# Designing an antibody against an acidic face of RhaR

This site on RhaR, an HTH-type transcriptional activator from Pseudomonas, posed a problem of mixed chemistry. Glutamates lay across its helices and loops, with arginines and leucines among them. A binder had to compensate carboxylates for the water they lost, accommodate nearby positive charge and cover the nonpolar patches in between.

Target sequence: MAYSQQNAARATVTPTPKKNAGGLSPQRERLVKQLILERLGETLEVTELANACSLSRSHFSRAFKCSTGLSPQEWIREQRINRAKLLIQHTDLSLTQISLECGFCDQAHFCHMFTRSEGINPFAWRCRTVRAISHATR

Starting antibody Fv: VH: EVQLVQSGAEVKKPGASVKVSCKASGYLFTLYRIYWVRQAPGQGLEWIGEISPYFLSTNFNEKFKSRATLTVDTSTSTAYLELSSLRSEDTAVYYCARRSMTEYWGQGTLVTVSS VL: DIQMTQSPSSLSASVGDRVTITCKASQNIGNNGAWFQQKPGKAPKGLIRSATTLQSGVPSRFSGSGSGTDFTLTISSLQPEDFATYYCQQRYLNSLTFGQGTKVEIK

A model of the two together, with the target as the first chain:
């Protein structure tokens, strides 16, 4: 409650990005992030996202990176990895099923991207997660 | 396994409302949009709208926007379609489907509107 | 409000025939086309997603092609179980639209 007022003196590090020449409006940013999060398991073209914002592909990509710090494709991959971690933690789906549900073209690509993101492969990551949750595995 | 199980057939009079349920199982309900489709006798498939269980956001076919309501109950993993001000041309089989790479459909719910 | 214009509306074919069904979108939808099969009294069954990708468990005699506005479903050698109604669908962004359907009948 009173926490937000303690950061007023540091408002130059703005939590809401100011409208500069390259950024997305808050409305467009919400729209496109929601669209990405709801479509992770599908093929999702950057041109489609740009069209949803009524921007050209090049303008959209630059504005998205300005607003989020990541290109649209980098941001999508990050969300797909986050989705995969969620499915590993909360379901018994195979890694093949998880890669498909998260929109990766194949398990090999999924494993490479996951390892790059998390530092260990998804099989090892799952084993670590299962061990942390339960000792009932015999 | 993923399943979508819909409520049973309904018979309604013109001007009434109907509420069709779609109970999901076998997956994380909030991760996928649910969309609704109907099919009148001898006719093609017609999209009604869709809902995100996570964001609670909806998109509608303009034809239905004023009469259709889409809701979810995440505690029971159930999606609902409510259609109001029913007319005889609303007689159809109503389907729910999960919007995803792998297609899963409910079994359909026949709604008959007759006086 | 994207229209999907499907043709033909019906066709008669024999077992073993090559069947081609086409669908035209009113605007560019990239690869956001899908194809469904429906038999009487049953829910639709997905055949093709993302314009060209075969759904799990669908026989390899089914194929999809196209992108943008023009999409094609091909059955390379029609089997007795393939007599059904086929629908194209677009799922571009926040809308869905089905084609009118193509009834494939035994000749």

All structures and binding effects described here came from a prediction model, and none was measured at the bench. Numbering is sequential along each chain, without an antibody numbering scheme. Binder residues are labelled heavy or light, and unlabelled residues belong to the target. Each trial was made on the best design so far, called the reference, and compared with it.

## Heavy-chain contacts from E38 to E42

Trial 1 made the edit heavy M101N in CDR-H3, where the methionine had rested against G41 in a target loop. The variant scored below the reference and was dropped. The model could not place it with confidence, so its contacts were unknown. A shorter, polar amide was plausibly a poor substitute for a flexible nonpolar chain lying along the loop.

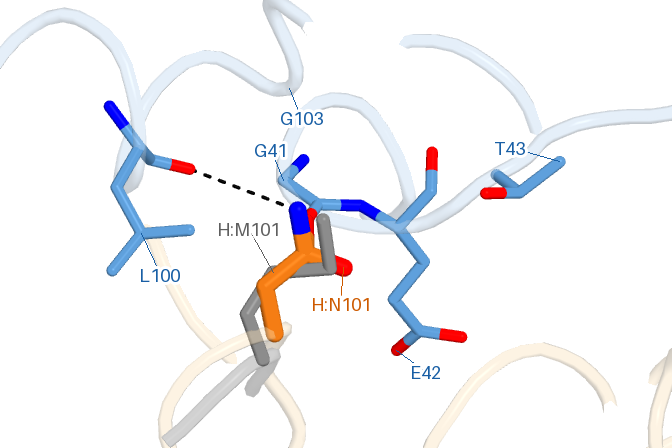
Heavy M101N near target G41, E42, T43, L100 and G103, with the old side chain in gray, the new one in orange and target residues in blue. Here and below, any dashes link polar atoms that lie close in one sampled model; only those that persist from model to model count as bonds in the text.

Trial 2 tested heavy R99K, also in CDR-H3. The arginine had formed a salt bridge with E42 while sitting close to the like charge of R39. Predicted affinity fell sharply, and again no reliable pose emerged. Since lysine kept the charge, the position probably needed something more particular to arginine, such as its reach or its flat guanidinium group, which can donate hydrogen bonds in several directions.

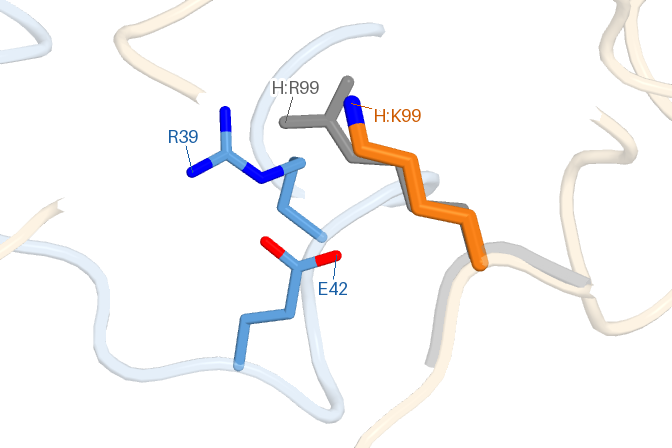
Heavy R99K laid onto the earlier design's pose, with target R39 and E42.

Trial 3 made the same exchange in CDR-H1, heavy R33K, at an arginine that lay against E38 and paired with its charge. The modelled interaction became much stronger, and this variant became the reference. Lysine preserved both contacts. Around it, heavy Y32 gained a hydrogen bond to the E101 backbone, heavy R99 settled against E42, and heavy S52 traded its hydrogen bond to E38 for simple packing. The smaller charged group may have let its neighbours fit better.

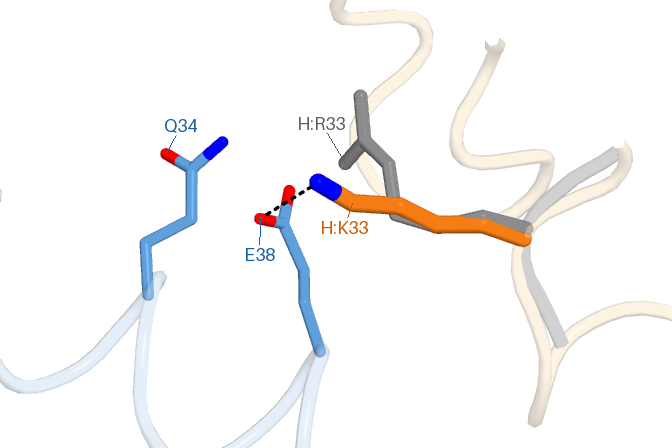
Heavy R33K with target Q34 and E38.

## Around CDR-H2 and the R83 helix

Trial 4 combined heavy S52R/R98Y with light L93I. Heavy S52 had touched E38, and heavy R98 had formed a salt bridge with E101. Light L93, in CDR-L3, had contacted L35, E48 and A52, with a backbone hydrogen bond to E48. The combination was predicted to be severely damaging and was discarded.

In a shifted pose, heavy R52 reached Q34 and paired with E38, but heavy Y98 had no lasting partner and light I93 kept only A52. Heavy F55 and heavy S57 also lost their hold on E38. The new salt bridge apparently did not repay these losses, although no single edit could be blamed.

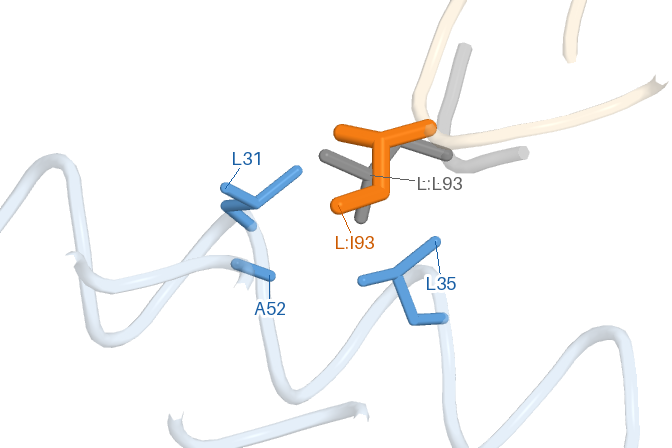
Light L93I with target L31, L35 and A52, the old binder laid onto the new pose.

Trial 5, heavy Y54F, removed a hydroxyl from a CDR-H2 residue that had no persistent contact with the target. The edit was predicted to be tolerated, with essentially no change, and the reference stayed. Phenylalanine did not engage the target either, so the hydroxyl seemed to matter little.

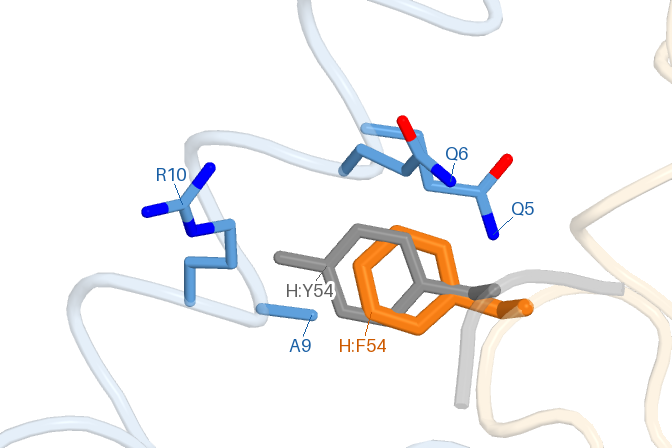
Heavy Y54F with target Q5, Q6, A9 and R10.

Trial 6 introduced heavy L31W in CDR-H1. The leucine had leaned on R83, to which its backbone also made a hydrogen bond. Predicted affinity rose greatly, and the tryptophan was carried forward. It kept both interactions and extended over L86 and L87, suggesting that the broad indole covered a nonpolar stretch of helix beyond leucine's reach. Elsewhere, heavy Y32 met G41 and light R49 bonded to the C105 backbone, while heavy L28 eased away from L87 and light L93 from L35.

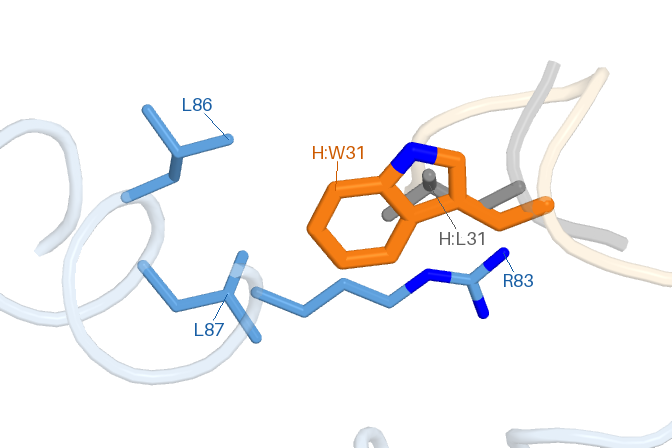
Heavy L31W with target R83, L86 and L87.

## The charged groups of CDR-H3 and CDR-H1

In trial 7, heavy R99W replaced the arginine that now lay against both R39 and E42 and was still salt-bridged to the latter. The variant scored far below the reference. Tryptophan offered a hydrogen bond to E42, but the pose moved, and CDR-H1 lost its contact with G41 and its hydrogen bonds to R83 and the E101 backbone. Together with the lysine result, this suggested a need for arginine's charge and shape at once, even with R39 so near.

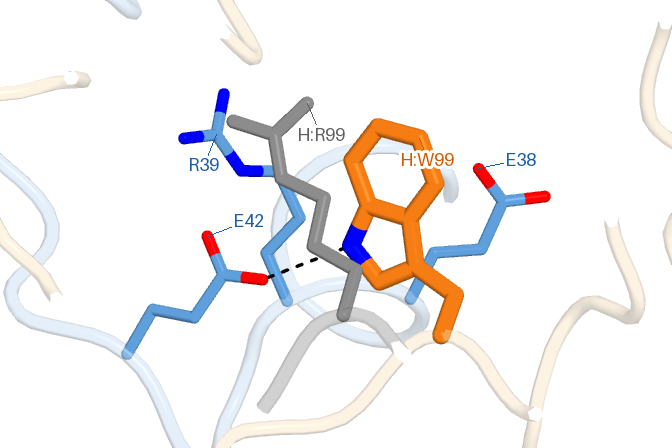
Heavy R99W with target E38, R39 and E42.

Trial 8, heavy R98E, reversed the charge of the residue paired with E101. The modelled interaction became much weaker. The glutamate found no stable partner and the binder shifted, separating heavy W31 from L87 and breaking its backbone bond to R83. Small gains at heavy L28, heavy S52 and heavy M101 did not compensate. Loss of the salt bridge, perhaps compounded by repulsion between carboxylates, was the likely cause.

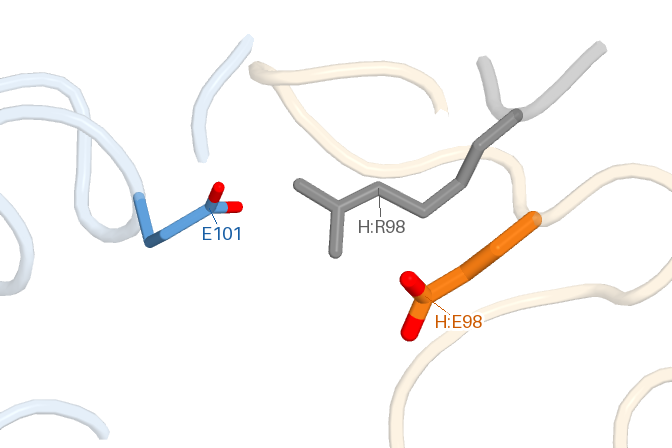
Heavy R98E with target E101.

Trial 9 joined the reversions heavy W31L/K33R to light N31S. Heavy W31 had covered R83, L86 and L87, heavy K33 had paired with E38, and light N31 had only grazed T43 and E45. Predicted affinity fell steeply, so the reference stood. Heavy L31 touched R83 alone, and heavy R33 kept the salt bridge but brought its charge close to R39. Light S31 gained a hydrogen bond to E45. Undoing two earlier gains probably explained the drop, leaving the serine's own effect unresolved.

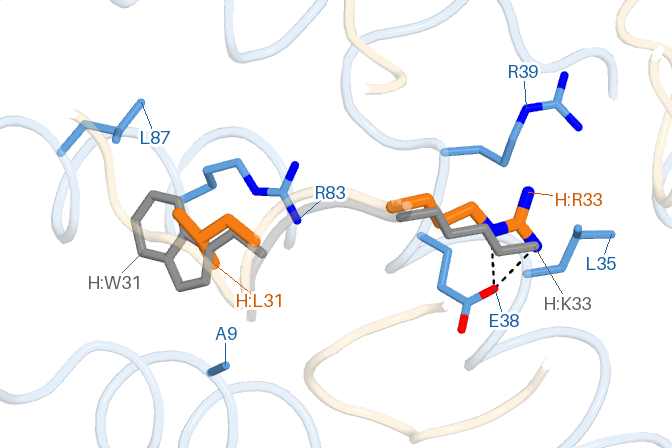
Heavy W31L/K33R with target A9, L35, E38, R39, R83 and L87, the old binder laid onto the new pose.

## Packing along the Q34 and E48 helices

Trial 10 tested light L93T. At this stage the leucine lay against E48, and its backbone was hydrogen-bonded to R39 and E48. The edit was predicted to be highly damaging. Threonine only brushed those residues, and light N32 lost its bond to E48, although light R91 and light N94 formed new ones to R39. Like isoleucine in trial 4, threonine branches next to the backbone, and both made poorer contact here. Leucine's more distant branch may have suited the space better.

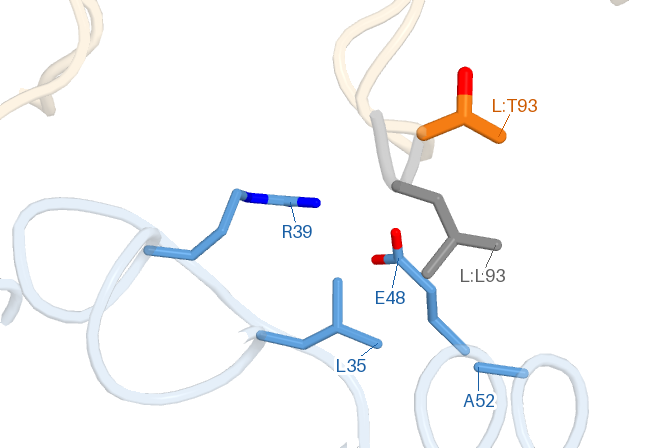
Light L93T with target L35, R39, E48 and A52.

Trial 11 made the edit heavy F55L in CDR-H2, where the ring had spanned Q34, L37 and E38. This design scored well below the reference, a large loss. Leucine retained Q34 and E38 but missed L37, which heavy Y54 picked up instead. Hydrophobicity alone seemed insufficient, and the helix probably favored the wider, flat surface of the ring.

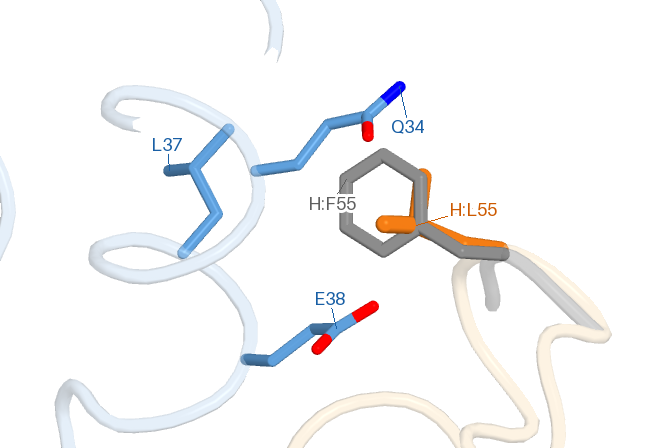
Heavy F55L with target Q34, L37 and E38.

Trial 12 combined heavy Y32F with light G30L/Y92T. Heavy Y32 had touched G41 and E101, hydrogen-bonding to the latter's side chain and backbone. Light G30 had made only glancing contact with E45, while light Y92 had rested on E48 and bonded to N51. The set was predicted to be advantageous and became the reference.

Heavy F32 kept the packing without the hydrogen bonds, and light L30 added nonpolar contact with E45 and T47. Light T92 scarcely reached R39 and E48. Its neighbour, light L93, now pressed against L35 and R39, though its backbone bond to R39 was gone. Better packing may have outweighed the lost polar contacts, but the contribution of each edit was not separated.

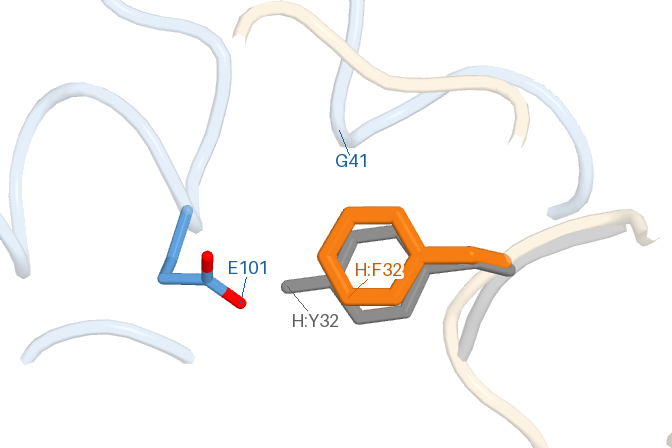
Heavy Y32F with target G41 and E101.

## The L87 patch and the light-chain margins

Trial 13, heavy L28I, altered a CDR-H1 residue that by then only skimmed L87. The variant scored level with the reference and was not kept. Isoleucine made no sustained contact, and light L93 slipped off L35 without evident cost. Heavy position 28 appeared peripheral in this pose.

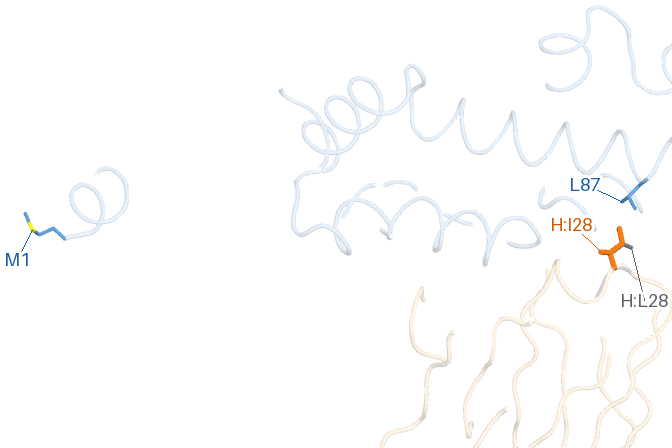
Heavy L28I with target M1 and L87.

Trial 14 tried heavy W31Y at the residue covering R83, L86 and L87. The modelled interaction became weaker, so tryptophan stayed. Tyrosine retained the backbone bond and the contacts with R83 and L87, but like leucine it fell short of L86. Heavy M101 also lost L100, and light R49 its bond to C105. The comparison suggested that the size of the indole mattered, beyond its aromatic character.

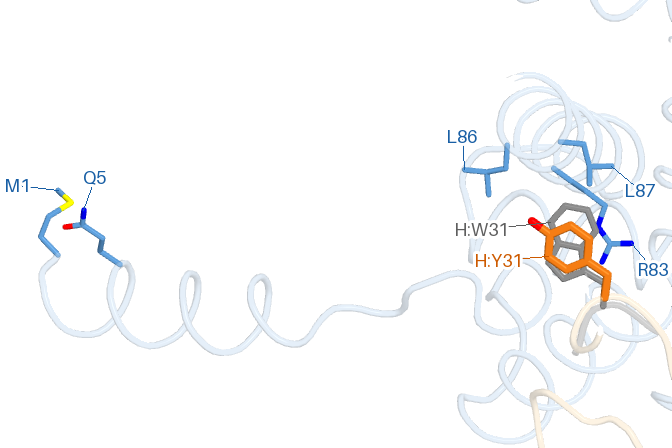
Heavy W31Y with target M1, Q5, R83, L86 and L87.

Trial 15 placed light R91W in CDR-L3, where the arginine had made only faint contact with R39 and E42. Predicted affinity fell by a wide margin. Tryptophan lay against E42 and heavy M101 reached C105, while heavy R99 lost its packing with R39. These changes did not fully explain so large a drop. The ring may have crowded heavy R99, or the acidic loop may have benefited from the positive charge nearby.

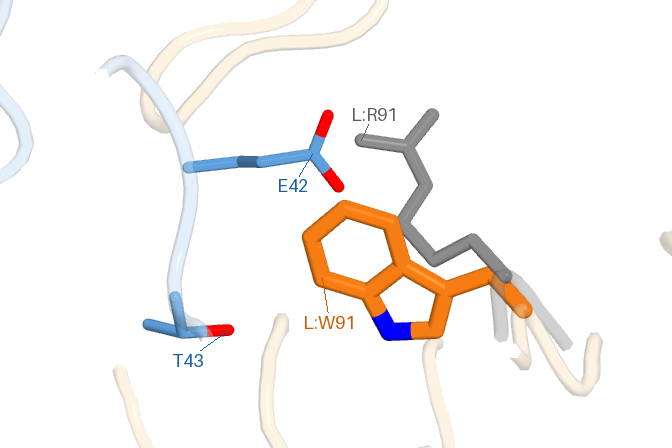
Light R91W with target E42 and T43.

Trial 16, light R49L, changed a framework residue that was hydrogen-bonded to the C105 backbone. The edit was predicted to be tolerated but brought no gain, and the reference was retained. Leucine did not hold contact with the target, while light S50 drew closer to T43. The hydrogen bond was apparently dispensable.

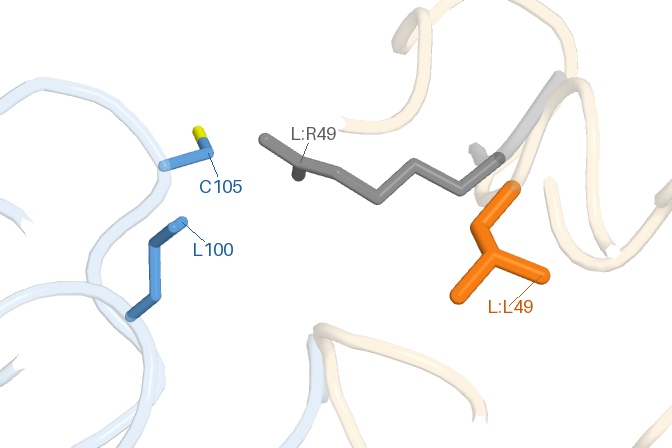
Light R49L with target L100 and C105.

## The resulting interface

The best design was the one from trial 12, carrying heavy L31W/Y32F/R33K and light G30L/Y92T. It scored far above the starting antibody, and its interface was predicted with confidence.

Final antibody Fv: VH: EVQLVQSGAEVKKPGASVKVSCKASGYLFTWFKIYWVRQAPGQGLEWIGEISPYFLSTNFNEKFKSRATLTVDTSTSTAYLELSSLRSEDTAVYYCARRSMTEYWGQGTLVTVSS VL: DIQMTQSPSSLSASVGDRVTITCKASQNILNNGAWFQQKPGKAPKGLIRSATTLQSGVPSRFSGSGSGTDFTLTISSLQPEDFATYYCQQRTLNSLTFGQGTKVEIK

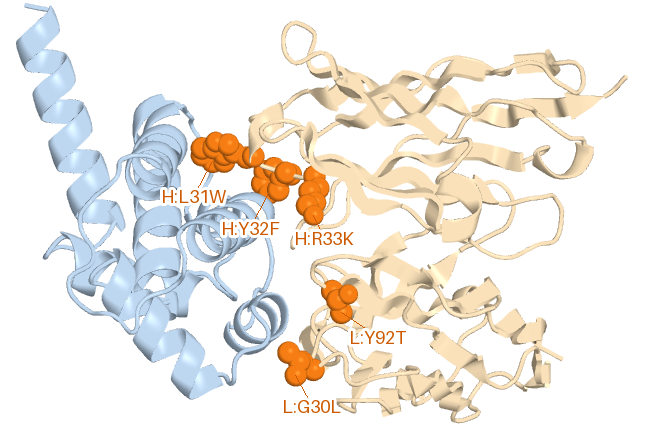
The whole final complex, with the target in pale blue, the binder in pale orange and the side chains that differ from the start as orange spheres.

The predictions favored a specific cation for each central glutamate: heavy K33 for E38, heavy R99 for E42 and heavy R98 for E101. Lysine and arginine were not interchangeable, and the preference ran in opposite directions at heavy positions 33 and 99. Around these pairs, the model favored heavy W31 across R83, L86 and L87, the ring of heavy F55 over Q34, L37 and E38, and the flexible heavy M101 along the G41 loop. Light L93 suited the space between L35, R39 and E48. Heavy F32, light L30 and light T92 were supported only as a set.

The predictions argued against an acid facing E101, tryptophan at heavy position 99 or light position 91, and smaller or more polar replacements for heavy W31, heavy F55, heavy M101 and light L93. Heavy positions 28 and 54 and light position 49 accepted the substitutions tried, making them the likeliest places to vary the binder at little predicted cost.